The starting design was an antibody Fv directed at a biotin attachment protein from an Acidimicrobiia bacterium. All structures and binding effects described here were inferred by computation, not observed.

Target sequence: MQVILPKWGVSMQDAVLIRWLKAVGAPVVKGEPLAEFETDKVEVELESPASGVLTRVYASEDDIVDVGAVIAEIQETP

Starting design: VH: QVQLQQSGPELVKPGASVKMSCKASGYTITNDPIGWVKQRTGQGLEWIGEILPIIDLTYYNEKFKDKATLTADKSSNTAYMQLSSLTSEDSAVYFCARLPAETAYSMAYWGQGTTVTVSS VL: DIELTQSPASLSASVGETVTITCRASGNINKLLAWYQQKQGKSPQLLVYKASKLADGVPSRFSGSGSGTQYSLKINSLQPEDFGSYYCQHNFNPTSITFGGGTKLEIK

In silico complex, binder last:
Amino acid sequence: MQVILPKWGVSMQDAVLIRWLKAVGAPVVKGEPLAEFETDKVEVELESPASGVLTRVYASEDDIVDVGAVIAEIQETP
Amino acid sequence: QVQLQQSGPELVKPGASVKMSCKASGYTITNDPIGWVKQRTGQGLEWIGEILPIIDLTYYNEKFKDKATLTADKSSNTAYMQLSSLTSEDSAVYFCARLPAETAYSMAYWGQGTTVTVSS
Amino acid sequence: DIELTQSPASLSASVGETVTITCRASGNINKLLAWYQQKQGKSPQLLVYKASKLADGVPSRFSGSGSGTQYSLKINSLQPEDFGSYYCQHNFNPTSITFGGGTKLEIK
């Protein structure tokens, strides 16, 4: 399952990745915070869309990430 | 400097197995996948699969799931591919590659290739 | 599974010309596309990743573009050392990674 940066605000085009809250190889649960982003000077938590293992992260801290970009990969568990 | 050193050429008989190595230096194989690519003489590149060493997670191209077995030994910083039940169709150069997050898991670093020749 | 259709399969051009190689995906790959150069008898080398980002050490005459299902590699002012084969590759889904069929570039 791919994780995308959603549009949290009406005029939002991008956000800054503040930090990852989970490491590659870590288990994740649907709804669990994965990362913190800053948009329009507001910090927003990105929640995991699925349960499984975090296998890839495509953005680094302080990166500017476009809305709709793929930012992580989760290997889903049954 | 990141380098991937592959094991030497193999001349093998049909029906046998071969296990080749891909030794990394300049970084530790943990969080980046190691991918494997087949190229027959005069042919294009064919994806075999990858391993994520930190959790031993493997992904295979369906074509190769019964042919190739990918493993990694973190203590020796080495990835391995075993090919089983060899036929003449398996004669090729096999590359390993590191897929770092910094290049969005593109194959940024390649081994020199291992040539496998299957002959009776 | 997402398939890549690369065109042309072969191409001849003169030094100094500009060429474009295309790669079409059967589904949206969200710019997770790379380009590789392979010279005869050597390992492939990464040219472009994430559709448009130049890998370290790659000359600026190479550029990538595209989004969704349509991608291209452009080589401005061809040099003799640009002879070889070029491959696109997507990594949109690690269970179905594929390469394009390749483009052989011959310099006249």
């Amino acid at each position: 399952m791919q994780v995308i940066l959603p549009k949290w605000g009406v005029s939002m085009q991008d956000a800054v990745l503040i930090r990852w809250l989970k490491a590659v190889g870590a288990p994740v649960v649907k709804g669990e915070p994965l990362a913190e982003f800053e948009t329009d000077k507001v910090e927003v938590e990105l929640e995991s869309p699925a349960s499984g293992v975090l296998t890839r992260v495509y953005a680094s801290e302080d990166d500017i990430v476009d809305v709709g970009a793929v930012i992580a990969e989760i290997q889903e568990t049954p | 400097q990141v380098q991937l050193q592959q094991s030497g050429p193999e001349l093998v008989k049909p029906g046998a197995s071969v296990k080749m190595s891909c030794k990394a230096s300049g970084y530790t194989i943990t969080n980046d996948p190691i991918g494997w690519v087949k190229q027959r003489t005069g042919q294009g590149l064919e994806w075999i699969g990858e391993i994520l060493p930190i959790i031993d997670l493997t992904y295979y191209n369906e074509k190769f799931k019964d042919k190739a077995t990918l493993t990694a030994d973190k203590s020796s910083n080495t990835a391995y591919m075993q090919l089983s039940s060899l036929t003449s169709e398996d004669s090729a150069v096999y590359f390993c590659a590191r897929l770092p997050a910094e290049t969005a898991y593109s194959m940024a670093y390649w081994g020199q290739g291992t040539t496998v020749t299957v002959s009776s | 599974d997402i398939e890549l259709t690369q065109s042309p399969a072969s191409l001849s051009a003169s030094v100094g010309e500009t060429v474009t190689i295309t790669c079409r995906a059967s589904g949206n790959i969200n710019k997770l596309l790379a380009w590789y150069q392979q010279k005869q008898g050597k390992s492939p080398q990464l040219l472009v990743y994430k559709a448009s980002k130049l890998a370290d050490g790659v000359p600026s005459r190479f550029s990538g573009s595209g989004s969704g299902t349509q991608y291209s590699l452009k080589i401005n002012s061809l040099q003799p050392e640009d002879f070889g084969s070029y491959y696109c590759q997507h990594n949109f889904n690690p269970t179905s990674i594929t390469f394009g069929g390749g483009t052989k570039l011959e310099i006249k």

Numbering runs sequentially along each chain. Antibody residues are marked heavy or light, and unmarked residues belong to the target.

The Fv sat across a target strand containing T55, R56 and V57. Heavy E50 formed a salt bridge with R56, while heavy Y105 lay against R56, V57 and Y58 and hydrogen-bonded to the V57 backbone. Other CDR-H2 side chains covered G25, V53, T55 and Q75, and the light chain reached Q2, Y58, V70 and E73.

## Candidate 1

Heavy L57->I, light N91->D and light F92->L had a negative predicted effect against the starting design, the initial reference. In CDR-H2, isoleucine kept Q75 but lost T55. In CDR-L3, leucine preserved the Q2 contacts, while aspartate only grazed R56, plausibly bringing charge to the interface without a salt bridge in return.

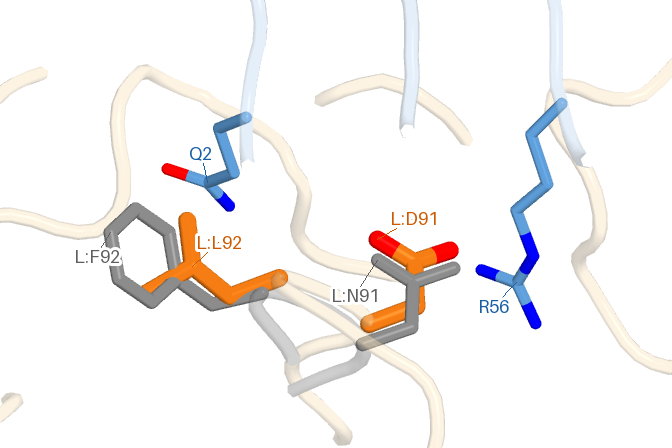
Light F92->L and N91->D beside Q2 and R56, with old side chains gray, new ones orange and target residues blue. The close-ups each come from a single predicted structure, whose polar contacts are dashed; only those that persist from model to model count as bonds in the text.

## Candidate 2

With heavy N31->Y, L57->S and Y105->R, the predicted effect was strongly negative. The complex could not be modelled reliably, so the new contacts were unknown. Replacing the CDR-H3 tyrosine with a positive charge beside R56 was one possible cause.

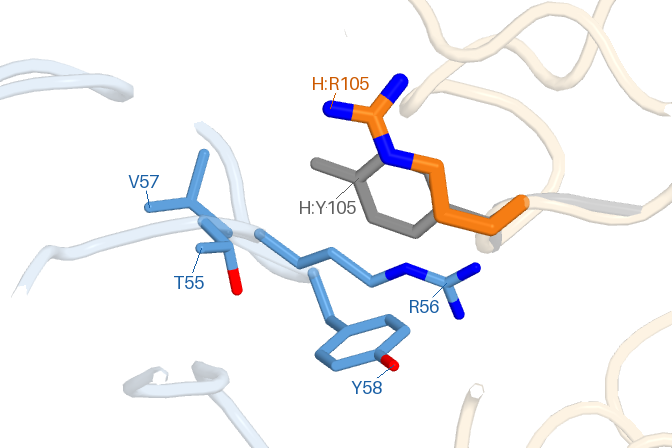
Heavy Y105->R, overlaid on the reference pose, with T55, R56, V57 and Y58.

## Candidate 3

Heavy Y105->W, light K50->V and light P94->D gave a strongly negative prediction, without a dependable pose. Tryptophan is aromatic but bulkier than tyrosine and may not have fitted. The aspartate also put an acid where proline had touched the acidic E73.

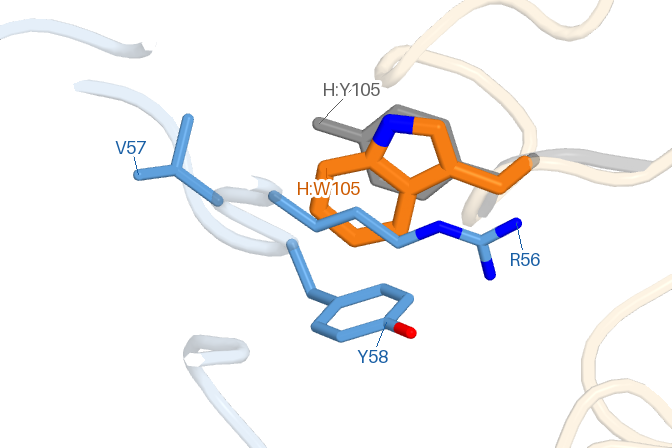
Heavy Y105->W, overlaid on the reference pose, with R56, V57 and Y58.

## Candidate 4

For heavy A101->Q, light N30->H and light N91->T, the predicted effect was positive, making this the reference. Alanine in CDR-H3 had scarcely reached V57, whereas the longer, polar glutamine lay against it and hydrogen-bonded to its backbone and to S60. Light T91 gained backbone hydrogen bonds to R56 and Y58, and light H30 kept the V70 contact. These additions probably outweighed a lost hydrogen bond between light F92 and Q2.

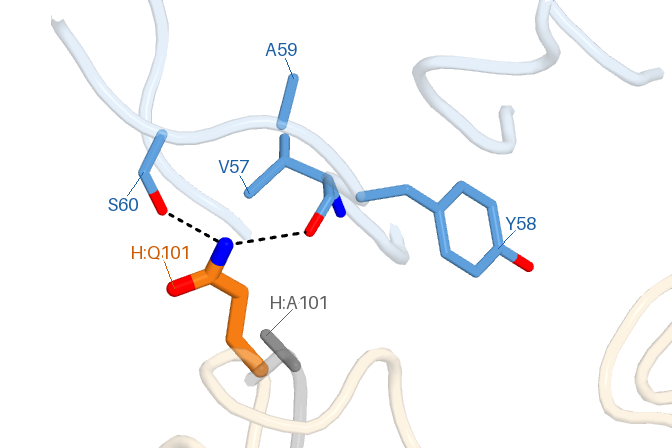
Heavy A101->Q beside V57, Y58, A59 and S60.

## Candidate 5

Heavy I55->V, heavy T103->L and light F92->I had a positive predicted effect and were carried forward. Valine still covered G25 and V53, leucine made no lasting target contact, and light I92 kept V70 but released Q2. The benefit may have been indirect: light K50 gained a salt bridge with D63 and light N93 a backbone hydrogen bond to Y58, although heavy Q101 lost V57.

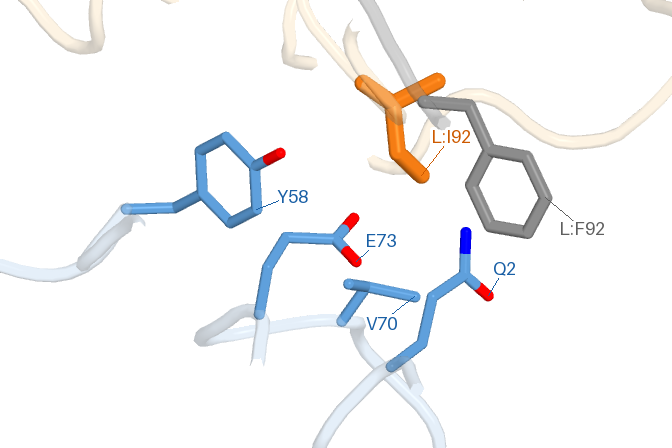
Light F92->I among Q2, Y58, V70 and E73.

## Candidate 6

The predicted effect of heavy I54->L, L57->I and E102->G was roughly neutral, so the reference stood. Heavy L54 loosened the contact with G25, and heavy I57 gave up Q75 while only brushing V53 and T55. Heavy position 102 stayed clear of the target. The contacts did not explain why these losses cost so little.

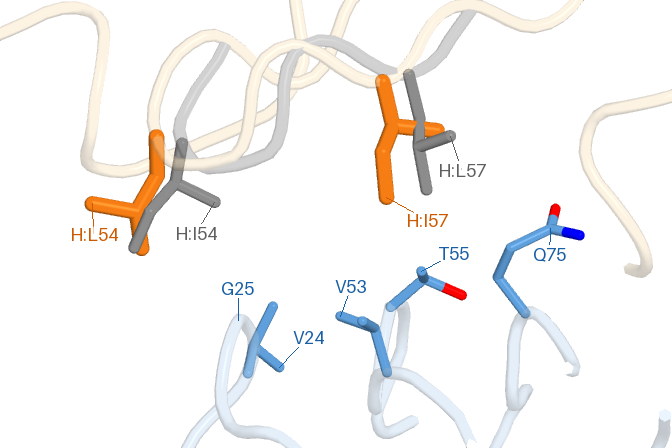
Heavy L57->I and I54->L near V24, G25, V53, T55 and Q75.

## Candidate 7

Combining heavy L57->I, heavy S106->A and light I92->A produced a positive predicted effect and a new reference. Heavy I57 now covered V53 and T55 as well as Q75, and the small light A92 rested against Y58 instead of V70. Heavy A106 made no persistent contact, but heavy Y59 gained a hydrogen bond to T55 and heavy Q101 regained V57. Given the earlier results with heavy I57, its fit apparently depended on the accompanying residues.

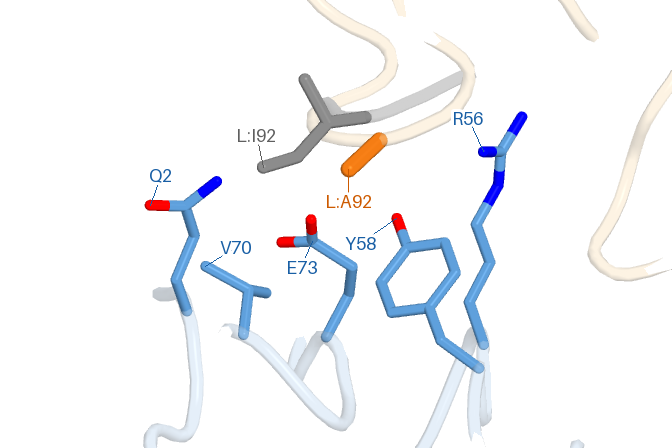
Light I92->A among Q2, R56, Y58, V70 and E73.

## Candidate 8

Heavy L52->R, light L32->I and light I97->P were strongly negative in predicted effect. The CDR-H2 leucine had covered V24 and T55. Arginine hydrogen-bonded to the T55 backbone but lost V24 and brought its charge close to R56, suggesting repulsion. Light I32 retained Y58, while light P97 lost a marginal contact with R56.

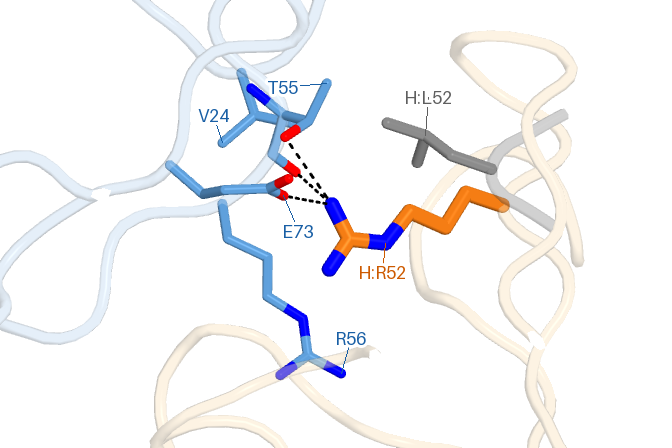
Heavy L52->R with V24, T55, R56 and E73.

## Candidate 9

A negative predicted effect followed heavy I54->L, light T91->I and light A92->L. The first two changed their own contacts little, but light L92 lay against V70 rather than Y58. The larger side chain may have shifted the interface, since hydrogen bonds from light N93 to Y58 and from heavy Y59 to T55 disappeared.

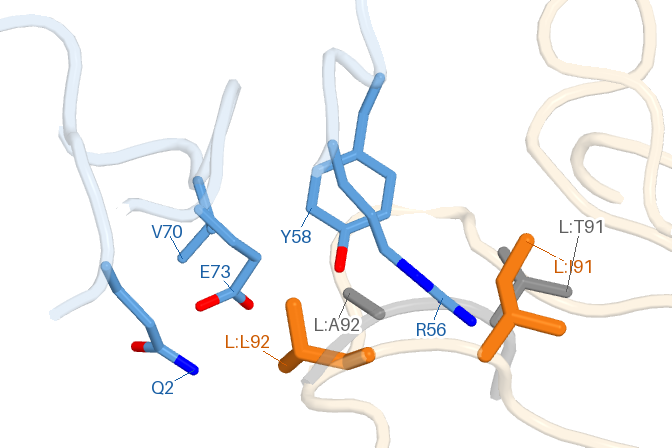
Light A92->L and T91->I among Q2, R56, Y58, V70 and E73.

## Candidate 10

Heavy V55->I, Y59->N and Y105->K drew a strongly negative prediction, and no trustworthy pose emerged. Isoleucine merely restored a starting residue, so suspicion fell on the tyrosine substitutions. Asparagine was perhaps too short to reach T55 and Q75, and lysine would place positive charge near R56.

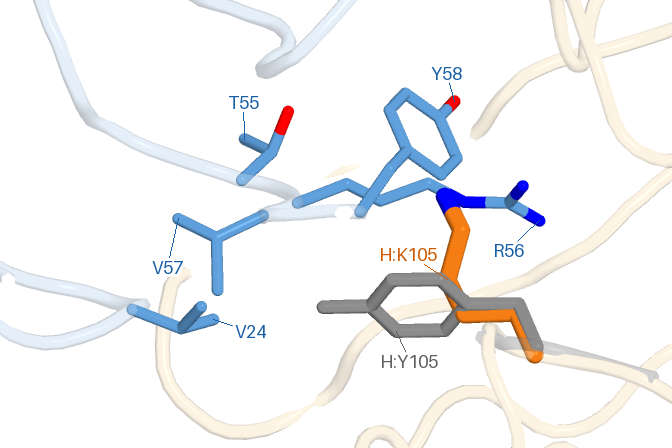
Heavy Y105->K, overlaid on the reference pose, with V24, T55, R56, V57 and Y58.

## Candidate 11

For heavy E50->K, L52->M and Y59->D, the predicted effect was strongly negative, with the binding geometry left uncertain. Lysine reversed the charge that had paired with R56, a likely liability, although the residues contacting V24, T55 and Q75 changed simultaneously.

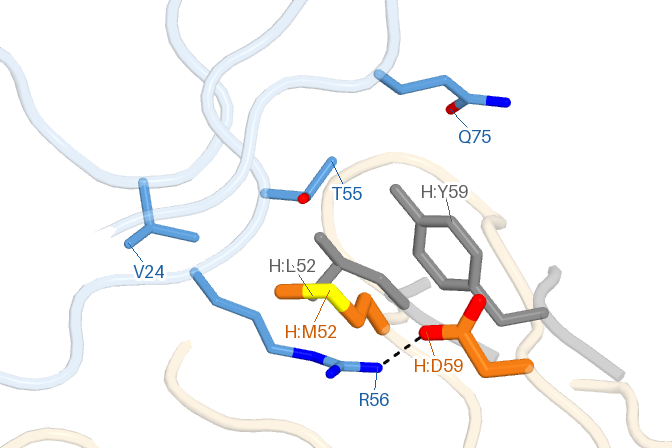
Heavy L52->M and Y59->D with V24, T55, R56 and Q75.

## Candidate 12

Heavy Y59->N, light H30->Q and light L32->V had a large negative predicted effect. Heavy N59 lost the hydrogen bonds to T55 and Q75, and light V32 hardly reached Y58, consistent with both being too short. Glutamine in CDR-L1 added hydrogen bonds to the G68 and V70 backbone, which apparently did not compensate.

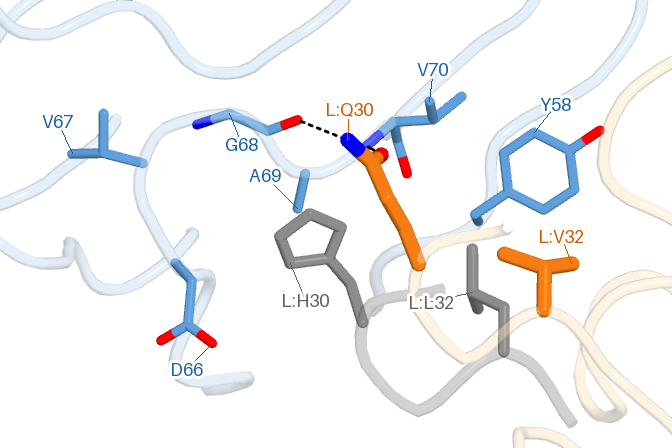
Light H30->Q and L32->V beside Y58 and the loop segment from D66 to V70.

## Candidate 13

The prediction for heavy E50->L, heavy L99->Y and light T91->A was strongly negative, and the Fv could not be placed with confidence. All three positions had bordered R56. Leucine cannot form the salt bridge, and the bulky tyrosine may have crowded the arginine.

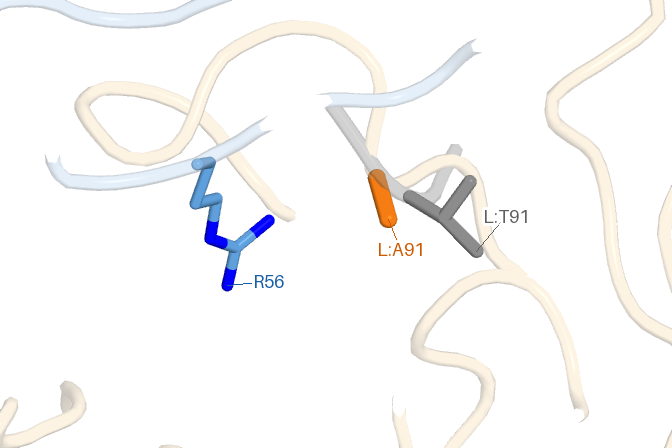
Light T91->A, overlaid on the reference pose, with R56.

## Candidate 14

With heavy L52->S, light H30->F and light K50->V came a strongly negative predicted effect. The small, polar serine lost V24 and T55, and nearby CDR-H2 residues slipped from G25 and V53. In CDR-L2, valine surrendered the bonds to S60 and D63, although light K53 took over the salt bridge. Phenylalanine retained G68 and A69, making it a less likely cause.

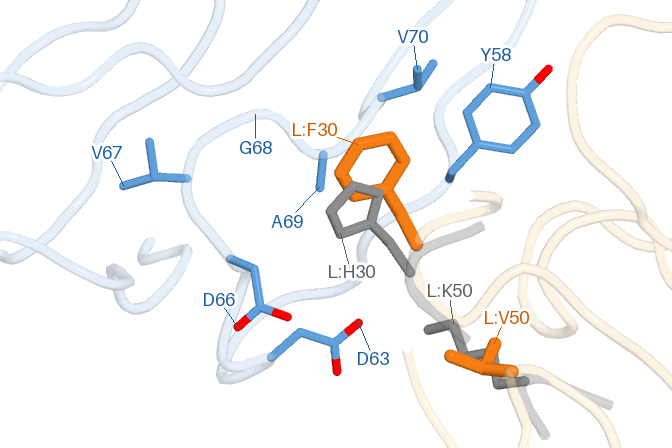
Light H30->F and K50->V with Y58, D63 and the segment from D66 to V70.

## Candidate 15

Heavy Q101->L, heavy Y105->Q and light N93->V yielded a large negative predicted effect. Heavy Q105 kept R56 and the hydrogen bond to the V57 backbone but no longer lay against V57 or Y58, suggesting that the ring's broad surface mattered. Heavy L101 moved from V57 to V24, and light V93 lost the backbone hydrogen bonds to Y58 and E73.

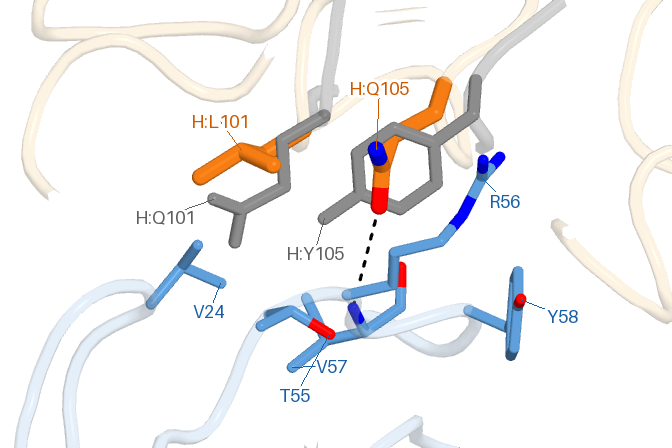
Heavy Y105->Q and Q101->L with V24, T55, R56, V57 and Y58.

## Candidate 16

The predicted effect of heavy P33->D, heavy Y105->L and light P94->F was strongly negative. Aspartate in CDR-H1 gained a salt bridge with R56, but light F94 lost R56 and E73. Heavy L105 still touched R56 and Y58 but, lacking a hydroxyl, made no hydrogen bond to V57. The extra charge pair seemingly could not offset these losses.

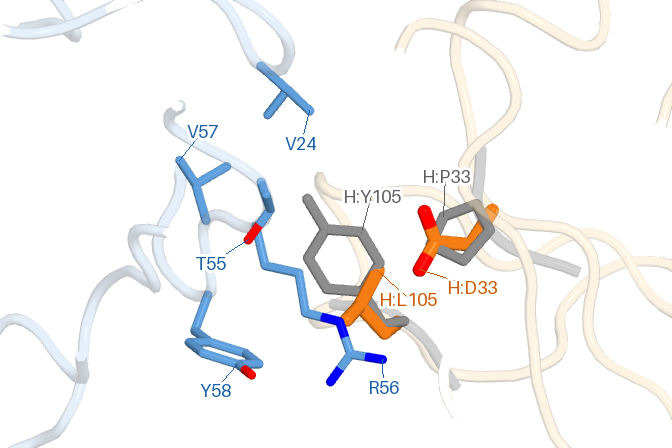
Heavy Y105->L and P33->D with V24, T55, R56, V57 and Y58.

## The final design

Candidate 7 was the best overall, with a confidently modelled interface and a large positive predicted effect relative to the start. It carried heavy I55->V, L57->I, A101->Q, T103->L and S106->A, together with light N30->H, N91->T and F92->A.

Final design: VH: QVQLQQSGPELVKPGASVKMSCKASGYTITNDPIGWVKQRTGQGLEWIGEILPIVDITYYNEKFKDKATLTADKSSNTAYMQLSSLTSEDSAVYFCARLPQELAYAMAYWGQGTTVTVSS VL: DIELTQSPASLSASVGETVTITCRASGNIHKLLAWYQQKQGKSPQLLVYKASKLADGVPSRFSGSGSGTQYSLKINSLQPEDFGSYYCQHTANPTSITFGGGTKLEIK

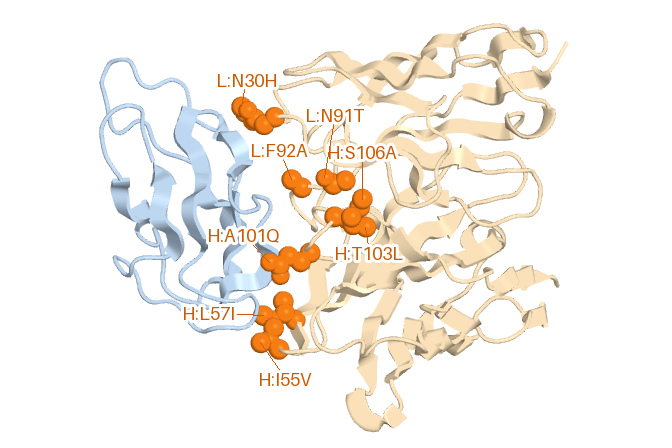
The final complex, with the target pale blue, the Fv pale orange and side chains differing from the start shown as orange spheres.

Because substitutions came in groups, preferences at single positions remained inferences. The predictions favored an interface centered on R56, V57 and Y58, with an acid at heavy 50 to pair with R56 and tyrosine at heavy 105 to supply both a flat surface and a hydrogen bond. On one side, they favored aliphatic residues at heavy 52, 55 and 57 over V24, G25, V53 and T55, with heavy Y59 reaching T55 and Q75 and heavy Q101 against V57. On the other, they favored light L32 and a small light A92 against Y58, light K50 opposite D63, and a CDR-L3 whose T91, N93 and P94 engaged R56, Y58 and E73. They argued against positive charge near R56, replacing either interface tyrosine, shortening heavy L52, and trading established contacts for an isolated new polar bond.